# Fitting an antibody to a bacterial CBS domain protein

A surface that mixes charged and oily side chains poses an awkward problem: a binder has to cover the nonpolar parts without stripping water from charges it cannot pair. This site, on a bacterial CBS domain-containing protein, spreads such a mixture across loops, strands and helices.

Target sequence: MPEPEQVTRVKDVMRKDVVTIDGTATIIDALHLMTENSIKSLVITPHSETDAYGIVTFTDIAKKIVASDERIEMLNVFDIMTKPCIAVRGNLNIRYAVKLLTDLNISRAIVVDGDILKGIVSLSDIIKMLTKGIK

Starting antibody Fv: VH: EVQLVESGGGLVQPGGSLRLSCAASGYSITYRRTHWVRQAPGKGLEWIGGIYAEEGDIIFSPKFKGRFTISADTSKNTAYLQMNSLRAEDTAVYYCARVGYSGELDYWGQGTLVTVSS VL: DIQMTQSPSSLSASVGDRVTITCRASSSDERLVIHWYQQKPGKAPKLLIYSTRLLQSGVPSRFSGSRSGTDFTLTISSLQPEDFATYYCQQSDDKYTFGQGTKVEIK

Backbone model:
């Protein structure tokens, strides 16, 4: 009987340097934070132990600006964010993470361990990991 | 307002036991992690371990496993550090701290002094 | 366990100086993050920077964090009298570990 294969898990590919923002922040503040950190998404931490995580992406902001007549300076993060955001555990096999992301038509999920935000996993991070091995 | 208050420190003889308490207010310890950190006089910070009561998850530094145990009473919003078989080198200020959403220790108590001496 | 080796162990500096403290991780994980704490004599530690570079609320902007490879750096751009303290780095990725501390003394 062959030995179990070594599996690649979400925690092996996720970004751990997650930047957070408060939901009451302005979209202008969110865009500045994204550009300062060269990132395309921010996580909104819960307001209380009964609240959920949220996420806002550069794409979400762009769609809101382009697709609607709303002015960017009048918007707050909570006006655009997705809440609850999709969360996975670090031990999840990346094959199922990819399936989840593609089935839901989203590019990324947060990674949590109970109440602790451990990172963000994205389709692009998974692809980068896989192509490093291929060359 | 988030606060943590340690209590139960004092003078104890080698081989003795002591139970420290970490009373939390302004949040529920059930849904947040509480960690214990100690600091011997003139020395650096040393992580002991922690508890996540929601999932019953307890983690320890390998150095302290077996002599120390960690528990929580969610009805009292209080975490505990039980220390057994105490030695002189366990003399330190003991802090409890809450773990923030990114794994940082965002709120600390004032500390309680434990002195192990004959 | 991931070890954090902090340097220097102490330094003396004047008000207005730029101060740099380094923490080196034993892990090769490119995505490791760390946190920085300030501790004044007789007081509990206080969080300064979390997730390598993010400033805690209420912390002056003269404090900053950065990373190069396995080296993490805390910088105080213009040292103030209230910055006399011992500084600790800490990782939370694999069972928490602290650096040994850096004592900053003001001349």

All structures and binding outcomes here were computed rather than measured. A script chose the mutations, applying them each time to the running best. Numbering is sequential along each chain; binder residues are marked VH or VL, and unmarked residues belong to the target.

## 1. VH V99→L/Y101→K

The VH V99→L/Y101→K mutant was predicted to bind less avidly than the starting design. It enlarged one CDR-H3 side chain and exchanged another's aromatic ring for a positive charge. Neither design could be placed reliably on the target, so contacts could not explain the loss.

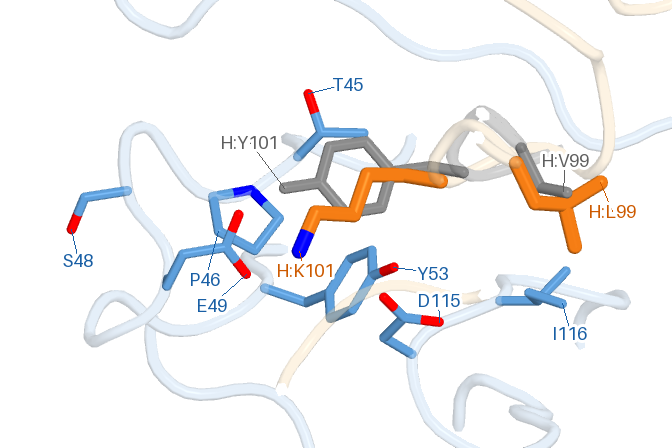
VH V99→L/Y101→K, with old side chains in gray, new ones in orange and target residues, including T45, P46 and Y53, in blue. The close-ups each come from a single predicted structure, whose polar contacts are dashed; the text goes by what most predictions agree on, which may be fewer bonds.

## 2. VH Y101→I

Binding was computed for VH Y101→I alone, and the mutation hurt it. Again there was no dependable pose, but the result suggested that a branched hydrophobic side chain could not stand in for tyrosine here.

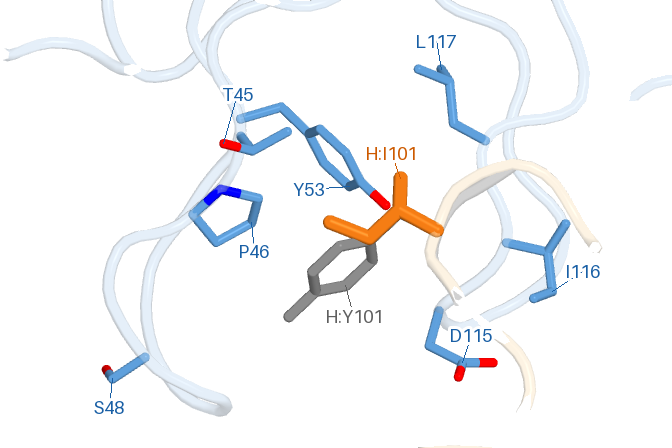
VH Y101→I with target T45, P46, Y53 and L117.

## 3. VH R32→N/VL V33→L

Next came VH R32→N/VL V33→L, which worsened predicted binding. It removed a charge from CDR-H1 and added bulk to CDR-L1. The pose remained uncertain, and neither mutation could be blamed separately. The starting design stayed the running best.

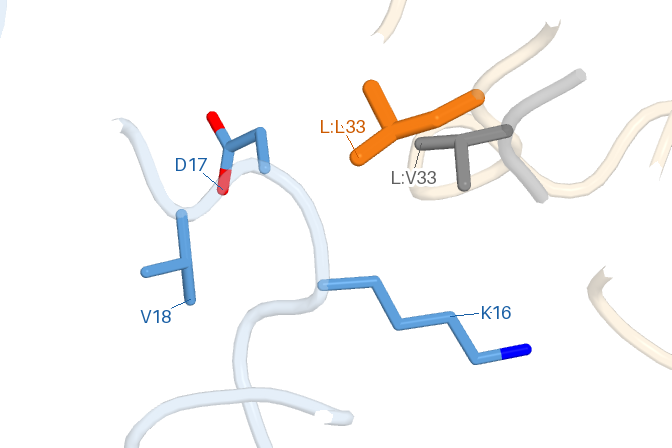
VL V33→L with target K16, D17 and V18.

## 4. VH G103→A

In modelled binding, the VH G103→A variant was improved, and it became the running best. The complex now had a well-defined pose, although the new CDR-H3 alanine only grazed I116. Alanine restricts a backbone more than glycine does, so the benefit may have come from steadying the loop.

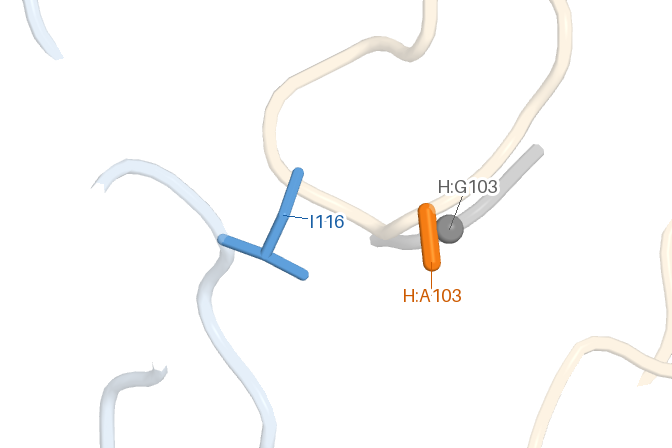
VH G103→A with target I116.

## 5. VL L54→N

With VL L54→N in the binder, affinity was expected to fall. The CDR-L2 leucine had rested against V19, whereas asparagine hydrogen-bonded to the backbone of V18 and T20. Elsewhere, VL V33 gained packing against K16 and VL R53 a salt bridge to D17, while VH Y52 lost its packing against D115.

Polar groups must give up water to pair, so the new bonds probably repaid less than the lost packing had provided. Leucine was retained.

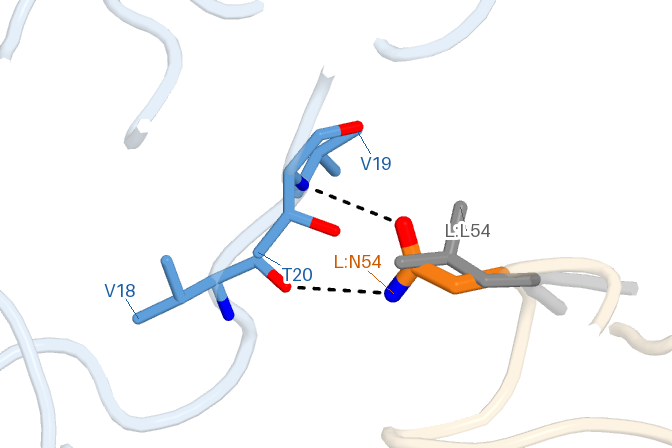
VL L54→N with target V18, V19 and T20.

## 6. VH Y101→F/VL R31→G

Compared with the running best, VH Y101→F/VL R31→G produced about equivalent predicted binding and was not adopted. Phenylalanine lost tyrosine's contact with Y53 but still lay against T45, P46 and D115, and kept the main-chain hydrogen bond with L117. The ring apparently did most of the work without its hydroxyl.

In CDR-L1, arginine had hydrogen-bonded to the backbone of D12 and M14 and leaned on K16. Glycine merely brushed K16 and D17.

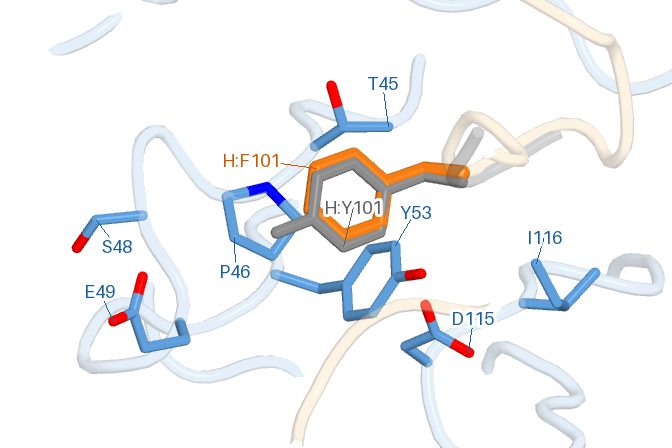
VH Y101→F with target T45, P46, Y53 and D115.

## 7. VH E55→D/VL K95→P

The VH E55→D/VL K95→P mutant was predicted to bind far less avidly than the running best. Beforehand, VH E55 in CDR-H2 had sat near the similarly charged D113, and VL K95 in CDR-L3 had made no lasting target contact. Afterwards, the binder had no reliable pose. Proline may have distorted its loop, but the shortened acid could also have contributed. Both were dropped.

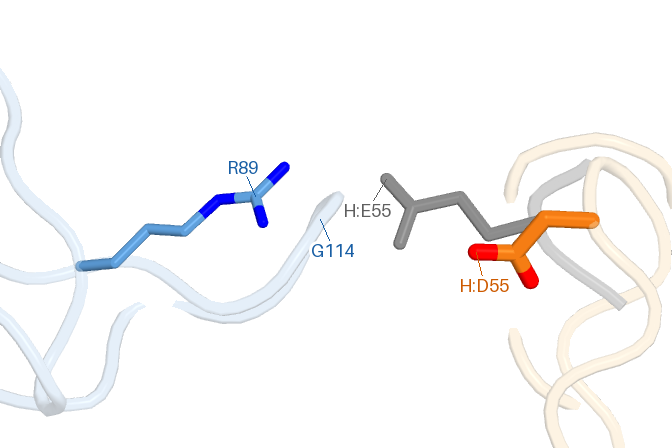
VH E55→D, laid onto the earlier design's pose, with target R89 and G114.

## 8. VL R31→G

Evaluated alone, VL R31→G neither clearly helped nor hurt modelled binding. The hydrogen bonds to D12 and M14 and the packing against K16 again gave way to glancing contact with K16 and D17. Those interactions seemed to have little net value, which also implied that the phenylalanine in design 6 was roughly neutral. The running best kept its arginine.

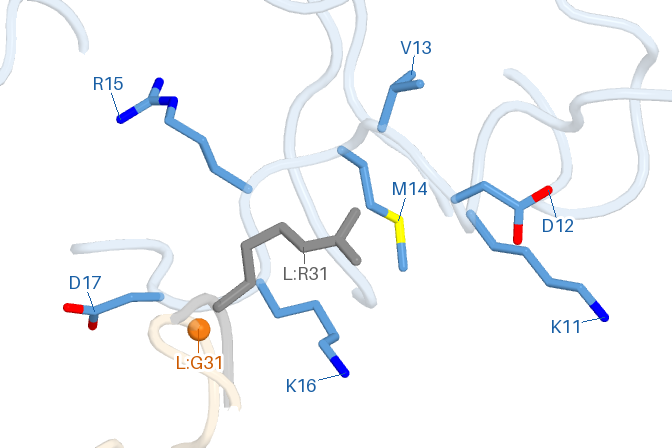
VL R31→G with target D12, M14, K16 and D17.

## 9. VH I29→V

Consider VH I29→V, which improved predicted binding and was carried forward. Neither side chain at this CDR-H1 position touched the target consistently. Elsewhere, VH R33 gained packing against D115 as VH Y101 lost it. Trimming the side chain may have let the loop settle differently, though the contacts gave no direct explanation.

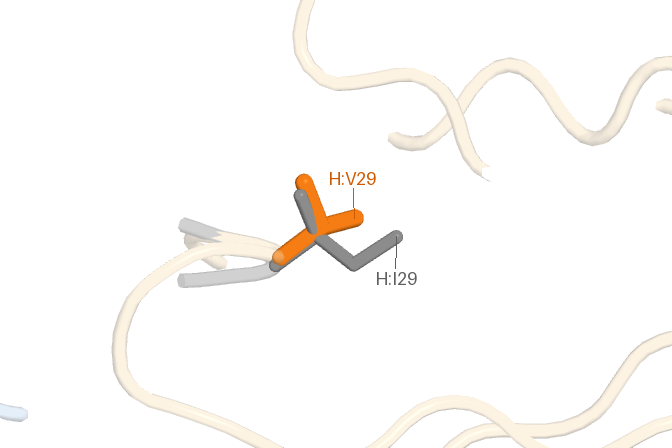
VH I29→V, with no target residue close enough to draw.

## 10. VL D93→E

The VL D93→E variant was essentially unchanged in computed binding. Either acid at this CDR-L3 position lay against K16 and formed a salt bridge with it. The flexible lysine presumably accommodated both lengths, and aspartate stayed.

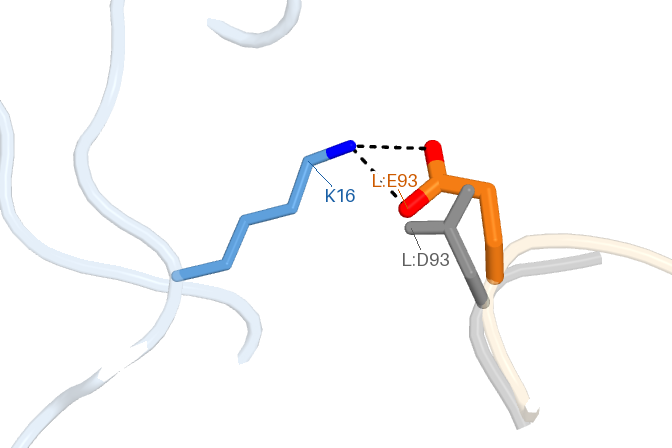
VL D93→E with target K16.

## 11. VH R32→H/VL S51→Q

When the binder carried VH R32→H/VL S51→Q, its predicted affinity fell. The CDR-H1 arginine had pressed against E49 and formed a salt bridge with D115; histidine only skimmed E49. Neighbouring VH R33 also lost its packing against D115. In CDR-L2, glutamine turned serine's faint contact with V18 into a hydrogen bond to that residue's backbone.

Histidine is shorter than arginine and mostly neutral, so the lost charge pair was a plausible cause, though not an isolated one. Neither mutation was kept.

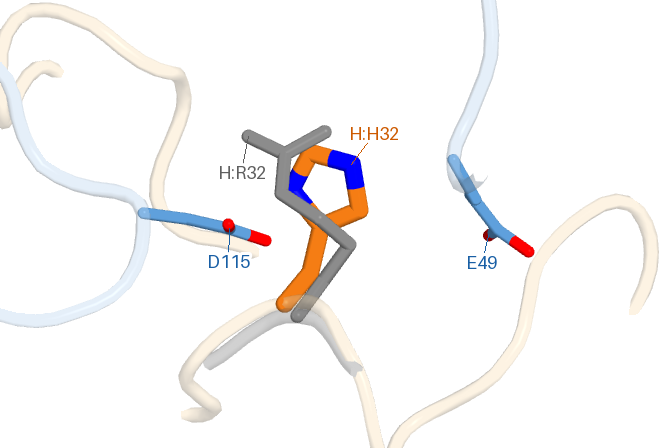
VH R32→H with target E49 and D115.

## 12. VH D57→E/S102→L

Against the running best, VH D57→E/S102→L produced tighter modelled binding, and both mutations were kept. The CDR-H3 serine had scarcely reached L117, while leucine nestled against both T20 and L117. In CDR-H2, an aspartate without steady contact became a glutamate close to the negative D113. Added nonpolar burial seemed the likelier source of the gain, but neither mutation was tested alone.

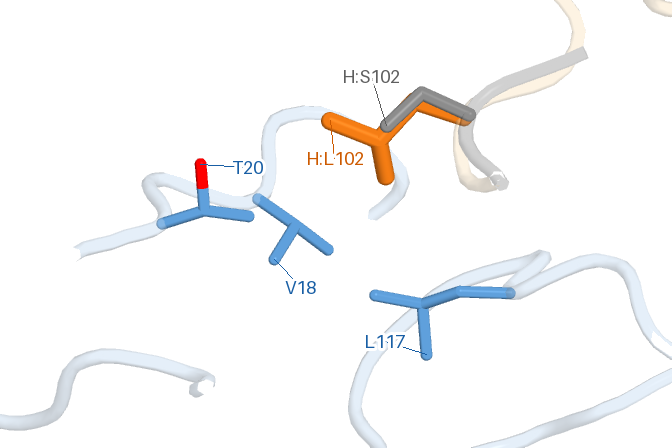
VH S102→L with target V18, T20 and L117.

## 13. VH R33→H

The VH R33→H mutant was expected to bind less avidly than the running best. Arginine had reached from CDR-H1 to form salt bridges with D113 and D115, hydrogen-bond to the D113 backbone and lie against D115 and I116. Histidine touched D113 and I116 and hydrogen-bonded to D115, but formed no salt bridge.

The changes spread. VH Y101 regained packing against D115, VL S92 gained a backbone hydrogen bond to K118, and VH E55 no longer sat near D113. Meanwhile, VH Y31 lost its packing against E49 and VH Y52 its hydrogen bond to the D115 backbone. The gains apparently could not replace a positive charge beside this acidic patch, and arginine stayed.

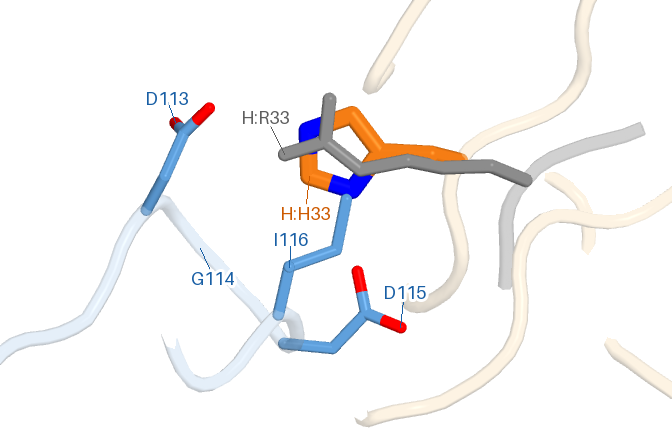
VH R33→H with target D113, G114, D115 and I116.

## 14. VH E55→Y/Y101→S

Binding was modelled for VH E55→Y/Y101→S, and the pair hurt it badly. The new CDR-H2 tyrosine removed a negative charge near D113 and rested on G114. In CDR-H3, serine kept the main-chain hydrogen bond with L117 but gave up the ring's packing against T45, P46 and Y53.

VH R32 and VH R33 gained backbone-mediated hydrogen bonds with D115. However, VH S28 and VH R32 lost their contacts with E49, and VL R53 its hydrogen bond to N37. Losing the ring was a likely cause, consistent with designs 1, 2 and 6, although VH E55→Y may have shared the blame.

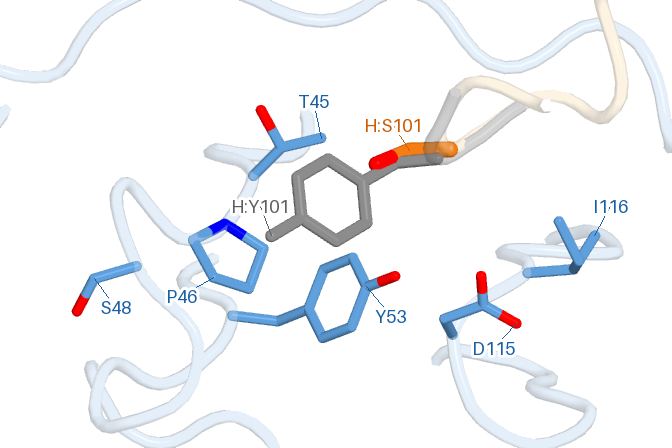
VH Y101→S with target T45, P46 and Y53.

## What this target wants

The overall best was design 12, carrying VH I29→V/D57→E/S102→L/G103→A. It was predicted to bind far better than the start, with a confidently modelled interface.

Final sequence: VH: EVQLVESGGGLVQPGGSLRLSCAASGYSVTYRRTHWVRQAPGKGLEWIGGIYAEEGEIIFSPKFKGRFTISADTSKNTAYLQMNSLRAEDTAVYYCARVGYLAELDYWGQGTLVTVSS VL: DIQMTQSPSSLSASVGDRVTITCRASSSDERLVIHWYQQKPGKAPKLLIYSTRLLQSGVPSRFSGSRSGTDFTLTISSLQPEDFATYYCQQSDDKYTFGQGTKVEIK

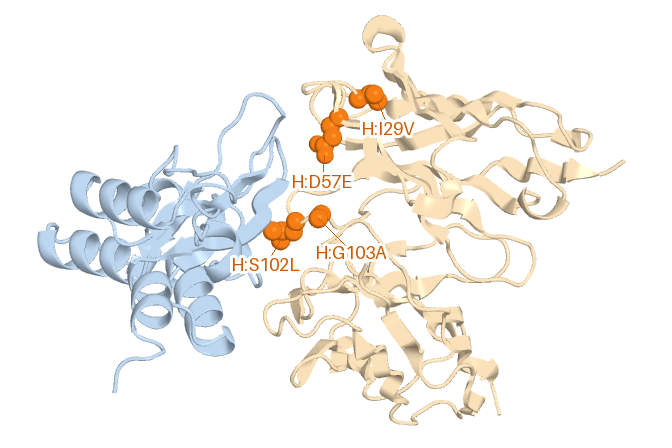
The whole final complex, with the target pale blue, the binder pale orange and side chains that differ from the start as orange spheres.

The predictions favor an aromatic ring at VH 101 against T45 and P46, and leucine at VL 54 against V19. They probably also favor leucine at VH 102 against T20 and L117. Among the charges, they favor arginine at VH 33 facing D113 and D115, and likely at VH 32 facing D115, while either acid at VL 93 can pair with K16. Alanine at VH 103 and valine at VH 29 are preferred despite little or no target contact, perhaps because they shape the loops.

The same predictions argue against removing the ring at VH 101, replacing the CDR-H1 arginines with neutral side chains, or trading hydrophobic packing at VL 54 for hydrogen bonds. They also strongly disfavor combining aspartate at VH 55 with proline at VL 95.